# Nanobody variants against a Bacillota CRM domain-containing protein

The target is a CRM domain-containing protein from Bacillota.

Target sequence: MTLTGKQKRYLRSLMVTETAVIQIGKGSISDALVLQTKETLLAREVIKIKVQNNNDEDLEQLATELAEACDAHLVQIIGRNFVLYRRNSEKPKIVLPE

Starting nanobody, numbered sequentially along its chain: QVQLVESGGGLVQAGGSLRLSCAASGRGVGFYSVAWFRRAPGKEREFVAAITASGDKTYYTDSVKGRFTISRDHAKNTVSLQMNSLRPEDTAVYYCAAKDRRDENNLIWTSWGQGTRVTVSA

Backbone model:
């Protein structure tokens, strides 16, 4: 399901005071990174991820690939950070606006 | 738990200034990050500015940077928004909201004030 602009703006409002909880260094997306990201999404549903300056990959492409690998929505890219969202169907914490 | 009351809204001419205040009460008020949001007529509520529970970091939406300053007074449990160089597009109901930081996994702005109206006339 695709997030609406309103839903993305709501999710961004949740993240305004948050720092990145995952750092992506050199290289491409590893299985370990995907697992870490999925586990963090399970706990928080929305997370901020920083791509360190030493990573030369296309940030939008990297963000899109990680989002897809985690079955998550790409909510925002700002500078070297991006925000992913995935609903926890067992224990949802976030109620998206309609 | 935390209760929020806004004050300081009113009518001001473009180029003028207003200072909004958000008074917080209840248990654990020192552990809450606070943000200001606003809702203009016909628009959805949008983020304006935020300050961490400790007061060590502040955040601003791009349209208010350089004009608005958020600050907190820990002794009085108040968060203020100083609004300078006001423009008609700043006209909105301004709400303060609080996020409990004692649970690091909590991302929700769970406490909201009733809002204070700011009108900026040309």
């Amino acid at each position: 399901m695709t997030l609406t602009g309103k839903q993305k703006r709501y999710l961004r409002s949740l993240m305004v005071t948050e720092t990145a909880v995952i750092q992506i260094g050199k290289g491409s997306i590893s299985d370990a990174l995907v697992l870490q990201t999925k586990e963090t999404l399970l706990a928080r549903e929305v997370i901020k991820i920083k791509v360190q300056n030493n990573n030369d990959e296309d940030l939008e492409q990297l963000a899109t690939e990680l989002a897809e690998a985690c079955d998550a929505h790409l909510v925002q890219i700002i500078g070297r950070n991006f925000v992913l969202y995935r609903r926890n169907s067992e224990k949802p914490k976030i109620v998206l606006p309609e | 738990q935390v209760q929020l009351v806004e004050s300081g809204g009113g009518l001001v001419q473009a180029g003028g200034s207003l200072r909004l205040s958000c008074a917080a009460s209840g248990r654990g008020v020192g552990f809450y990050s606070v943000a200001w949001f606003r809702r203009a007529p016909g628009k959805e509520r949008e983020f304006v500015a935020a300050i961490t529970a400790s007061g060590d970091k502040t955040y601003y939406t791009d349209s208010v940077k350089g004009r608005f300053t958020i600050s907190r007074d820990h002794a009085k449990n108040t968060v203020s928004l100083q609004m300078n160089s006001l423009r008609p597009e700043d006209t909105a109901v301004y709400y303060c909201a609080a996020k409990d930081r004692r649970d690091e996994n909590n991302l929700i702005w769970t406490s909201w004030g009733q809002g204070t109206r700011v009108t900026v006339s040309a």

All structures and binding outcomes here are computed predictions rather than measurements.

## CDR2 and CDR3 around the target's helix and loop

Following K57N and K99Y, how does the binder compare with the starting design? It is predicted to bind far worse, so the start remains the incumbent, the best design so far. In CDR2, Lys57 only grazes target Thr19, but CDR3's Lys99 hydrogen-bonds to the backbone of target Leu14 and forms a salt bridge with target Glu18. Tyrosine cannot supply that positive charge, a likely cause, although the trial does not separate the two mutations.

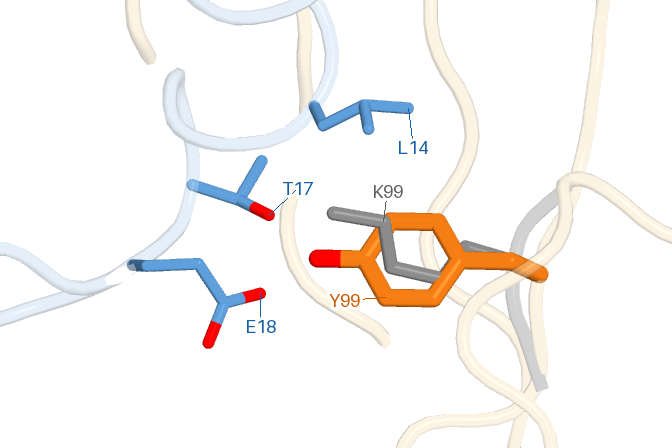
K99Y overlaid on the incumbent's pose near target Leu14, Thr17 and Glu18, with the old side chain gray, the new one orange and target residues blue. In every panel, a dashed line is a polar contact in that particular model; the description keeps to bonds found in a majority of the models.

What is the expected outcome of Y59M? Binding is probably unchanged, and the incumbent stays. Tyr59 in CDR2 rests against target Val16 and Thr17, whereas methionine keeps only the Thr17 contact. The aromatic ring and its contact with Val16 therefore seem dispensable here.

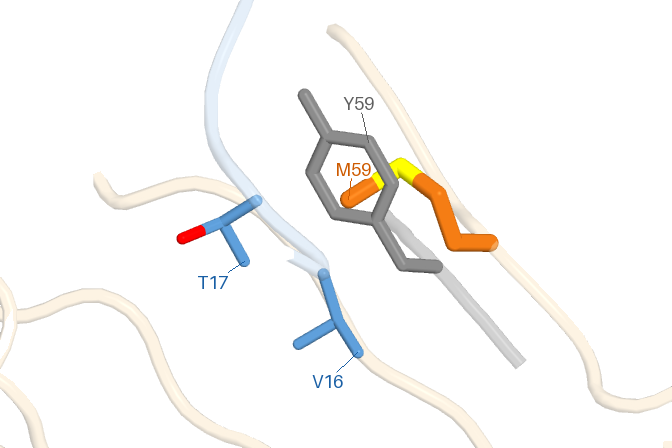
Y59M beside target Val16 and Thr17.

What is the verdict on A50V? It is predicted to be highly detrimental. Ala50 in CDR2 lightly brushes target Val16 and Thr17, and with valine the binder cannot be placed reliably on the target. Two extra methyl groups may be more than this space can hold.

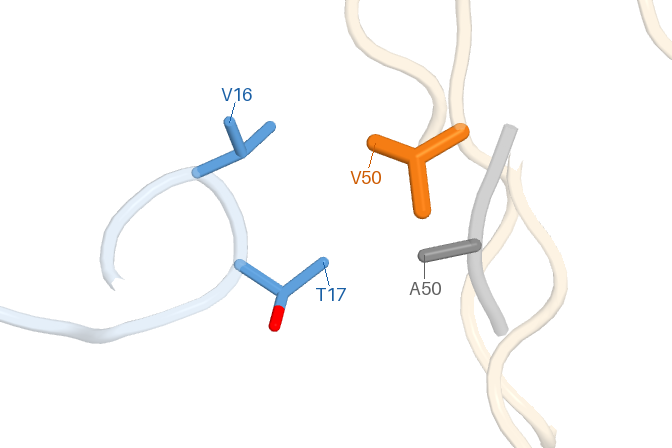
A50V beside target Val16 and Thr17.

Does Y59M with E104W damage binding? It does: predicted binding suffers badly. Binder Tyr59 lies against target Val16 and Thr17, while CDR3's Glu104 just reaches target Arg44. Because Y59M alone changes little, suspicion falls on the bulky tryptophan or on the combination, though the modelled complex is too uncertain to show why.

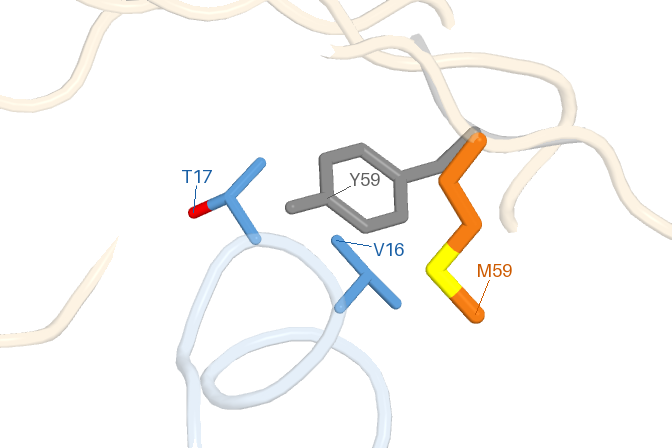
Y59M overlaid on the incumbent's pose near target Val16 and Thr17.

Do E104Y and W109H leave affinity intact? No, predicted affinity drops sharply. Trp109 in CDR3 hydrogen-bonds to the backbone of target Ser13 and covers Leu14 on the same helix. The smaller, more polar histidine may be unable to do both jobs, but placing tyrosine near target Arg44 could also contribute.

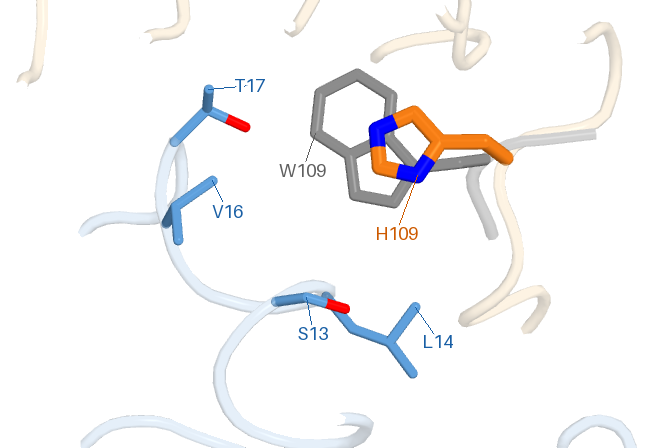
W109H overlaid on the incumbent's pose near target Ser13, Leu14, Val16 and Thr17.

After Y59V and K99I, how does the binder compare with the incumbent? It is predicted to bind much worse, with no dependable bound arrangement. Valine shortens the side chain facing target Val16 and Thr17. Isoleucine lacks the amino group that links binder Lys99 to target Leu14 and Glu18. That lysine again looks important, though again it is not changed alone.

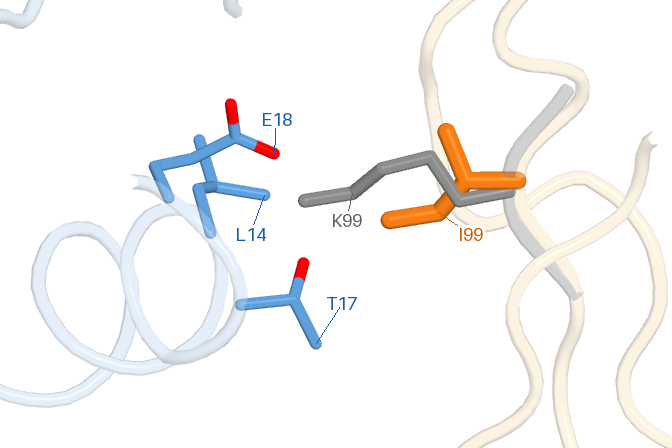
K99I overlaid on the incumbent's pose near target Leu14, Thr17 and Glu18.

What should be expected from E104D? Predicted binding is about the same, and the mutation is not kept. Aspartate preserves the negative charge on a side chain one carbon shorter. Both residues only skim target Arg44, so little seems to depend on that extra reach.

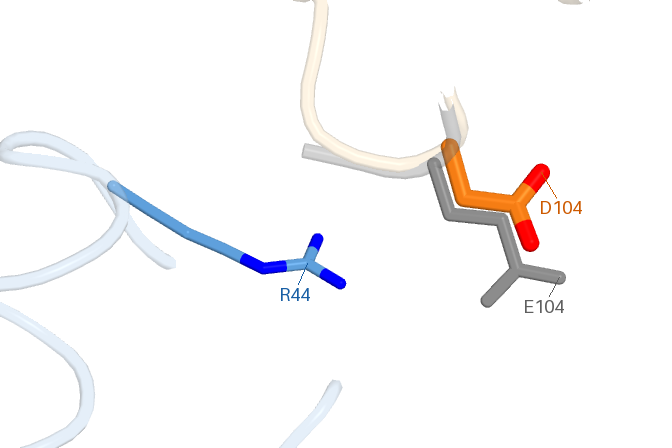
E104D beside target Arg44.

What is the verdict on A50S with Y59F? The pair is predicted to be strongly detrimental. Both binder positions face target Val16 and Thr17, and one gains a hydroxyl while the other loses one. Serine may be too large or too polar next to the target's valine, but without a trustworthy modelled complex neither mutation can be singled out.

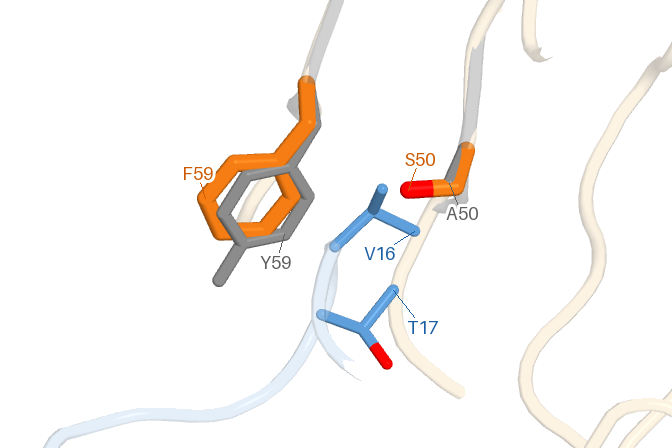
Y59F and A50S overlaid on the incumbent's pose near target Val16 and Thr17.

Do R101Y and W109Q harm binding? They do, and the predicted loss is large. Arg101 in CDR3 forms a salt bridge with target Glu18, which neutral tyrosine cannot reproduce. Glutamine can donate a hydrogen bond, but lacks the broad ring that binder Trp109 sets against target Leu14. Either loss could matter.

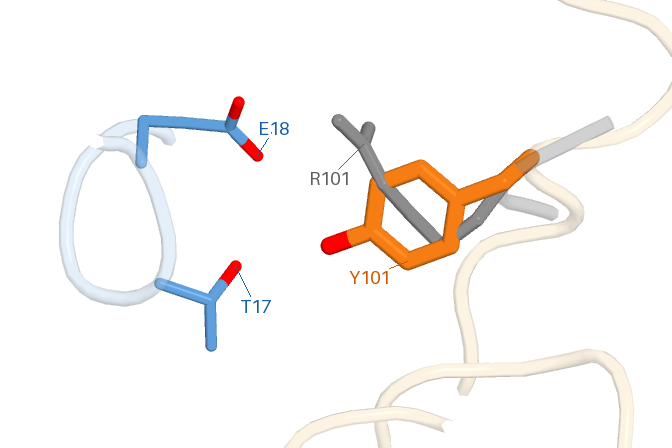
R101Y overlaid on the incumbent's pose near target Thr17 and Glu18.

Does affinity survive R101D with W109T? No, it is predicted to fall steeply. Aspartate puts a negative charge where the binder had a positive partner for target Glu18, and threonine is probably too short to replace tryptophan against target Ser13 and Leu14. Repulsion and lost packing are both plausible causes.

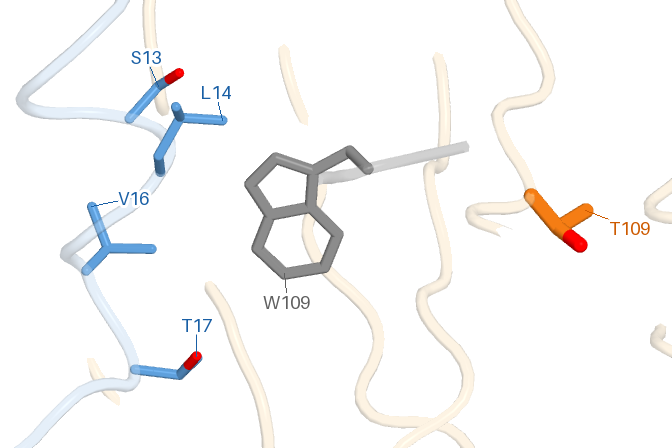
W109T overlaid on the incumbent's pose near target Ser13, Leu14, Val16 and Thr17.

## CDR1 and target Thr17

Following S33D, how does the binder compare with the incumbent? It is predicted to bind better and becomes the new incumbent. Ser33 in CDR1 has no consistent target contact, whereas aspartate touches target Thr17 and hydrogen-bonds to it. That gain apparently outweighs two costs: Asp33 sits near the like-charged target Glu18, and binder Tyr59 loses contact with target Val16.

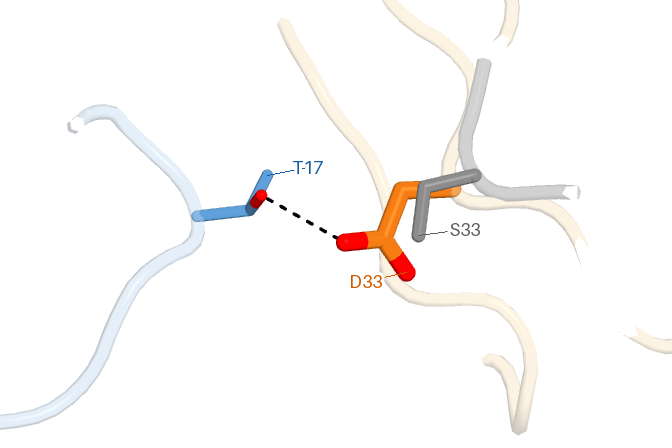
S33D beside target Thr17.

## CDR3, CDR2 and the target's nonpolar patches and charged neighbors

What is the expected outcome of L107V with I108L? Binding is predicted to improve greatly, and both CDR3 mutations are carried forward. In the incumbent, Leu107 lies against target Met15 and Glu18; valine instead meets target Val46 and Ile94, nonpolar partners that plausibly suit it better. Binder Leu108 keeps isoleucine's contact with target Leu14.

Elsewhere, binder Tyr59 regains target Val16, binder Asn105 settles against target Arg44, and binder Asp33 is no longer close to target Glu18. The benefit may come from this wider adjustment, and neither mutation can take sole credit.

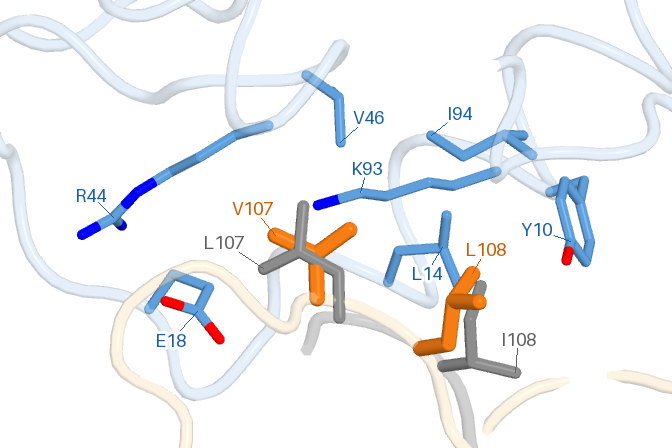
L107V and I108L among target residues including Leu14, Glu18, Val46 and Ile94.

What is the verdict on A50T with Y59M? It is severely detrimental in the prediction, leaving no convincing fit to the target. Both positions face target Val16 and Thr17. Since Y59M is tolerated in the starting design, threonine is the likelier cause: it branches like valine and may crowd the same spot.

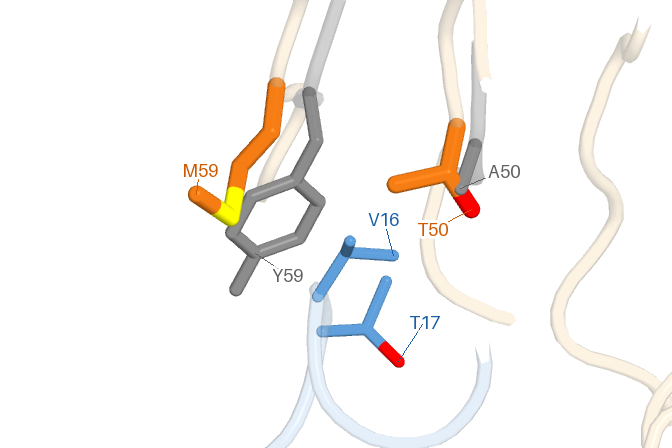
Y59M and A50T beside target Val16 and Thr17.

Does E104P damage binding? It doesn't: predicted binding is stable, and the incumbent stays. Binder Glu104 now hydrogen-bonds to target Arg44 through its backbone, and proline preserves that bond. This suggests that the main chain matters more here than the negative charge.

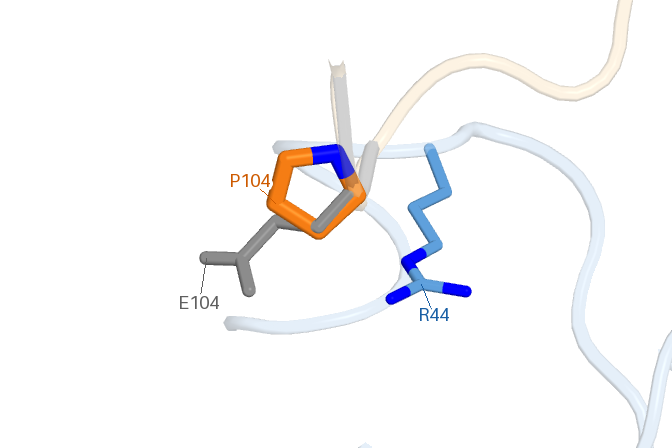
E104P beside target Arg44.

Do R101K and T110D leave affinity as it is? No, predicted affinity actually increases, and both join the incumbent. Lysine keeps arginine's salt bridge with target Glu18, while CDR3 position 110 makes no lasting target contact before or after. Binder Val107 gains target Met15, although binder Asp33 is again near the negative charge of target Glu18. These contacts do not clearly explain the gain or assign it to either mutation.

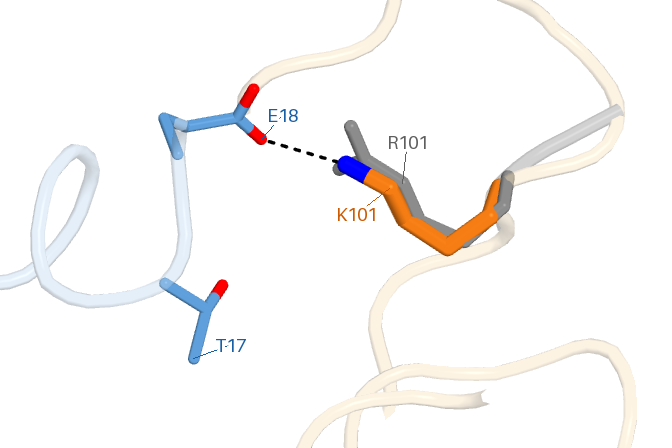
R101K beside target Thr17 and Glu18.

With N105Q and W109F, how does the binder compare with the incumbent? It is predicted to bind worse. Glutamine still touches target Arg44 and phenylalanine still covers target Leu14, but the hydrogen bonds to target Arg44 and the target Ser13 backbone disappear. Phenylalanine has no ring NH to donate.

Binder Glu104 also loses its backbone bond to target Arg44, and binder Val107 trades target Ile94 for Glu18. A new hydrogen bond from binder Lys99 to target Thr17 apparently does not compensate.

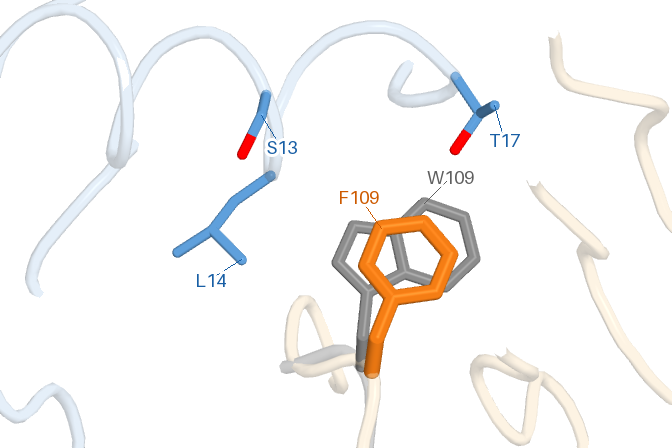
W109F beside target Ser13, Leu14 and Thr17.

What should be expected from A50Q with V107R? Predicted binding is greatly diminished, with no reliable placement on the target. Glutamine enlarges the small binder residue beside target Val16 and Thr17, while arginine brings a long, charged side chain to the nonpolar patch of target Met15, Val46 and Ile94. Either could disrupt the fit.

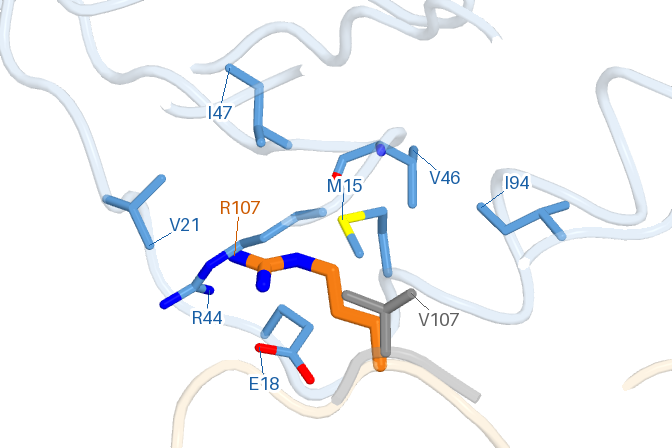
V107R overlaid on the incumbent's pose near target residues including Met15, Glu18, Val46 and Ile94.

Does V107I leave affinity intact? No, predicted affinity drops, and valine stays. Isoleucine retains target Val46 and Ile94 but touches target Glu18 instead of Met15, and binder Asn105 no longer nestles against target Arg44. One extra carbon seems enough to shift the loop, suggesting that size matters here as well as hydrophobicity.

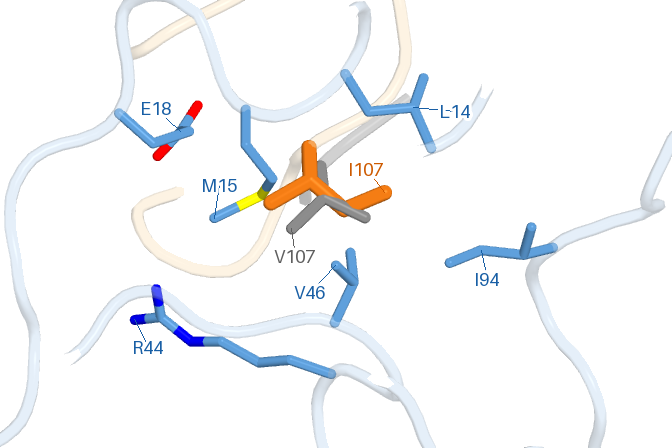
V107I among target residues including Met15, Glu18, Arg44, Val46 and Ile94.

## The whole interface

The best design overall carries S33D, R101K, L107V, I108L and T110D. Its interface is modelled with confidence, and it is predicted to bind far better than the start.

Final sequence: QVQLVESGGGLVQAGGSLRLSCAASGRGVGFYDVAWFRRAPGKEREFVAAITASGDKTYYTDSVKGRFTISRDHAKNTVSLQMNSLRPEDTAVYYCAAKDKRDENNVLWDSWGQGTRVTVSA

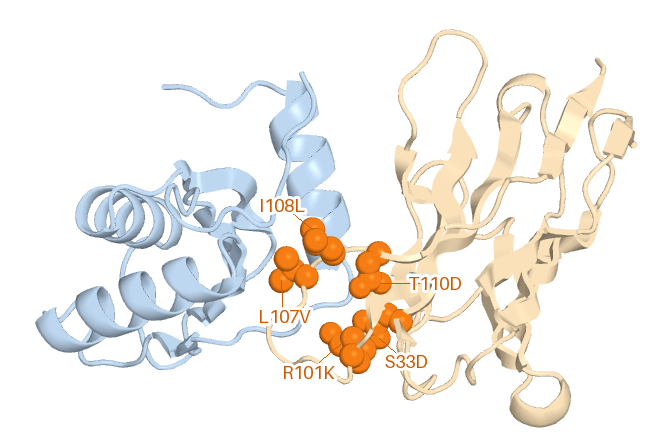
The final complex, with the target pale blue, the binder pale orange and side chains that differ from the start as orange spheres.

What does this target want from a binder? Along the target's Ser13 and Leu14, the predictions favor binder Trp109, which combines a broad ring with a hydrogen-bond donor, beside an aliphatic Leu108. The target's Met15, Val46 and Ile94 are best matched by a compact valine at binder position 107.

Among polar contacts, they favor positive side chains at binder positions 99 and 101 for target Glu18, binder Asp33 for target Thr17, and binder Asn105 with the backbone of position 104 for target Arg44. The framework adds contacts that no trial tests: binder Phe37 with target Ser13, binder Phe47 with target Val16, and binder Glu44 with target Lys6 and Arg9.

On the binder, methionine is tolerated at 59, and aspartate or proline at 104. The predictions argue against enlarging Ala50 or Val107. They also disfavor removing the charge at 99 or 101, replacing Trp109, or putting a large aromatic at 104, although those warnings rest on paired mutations.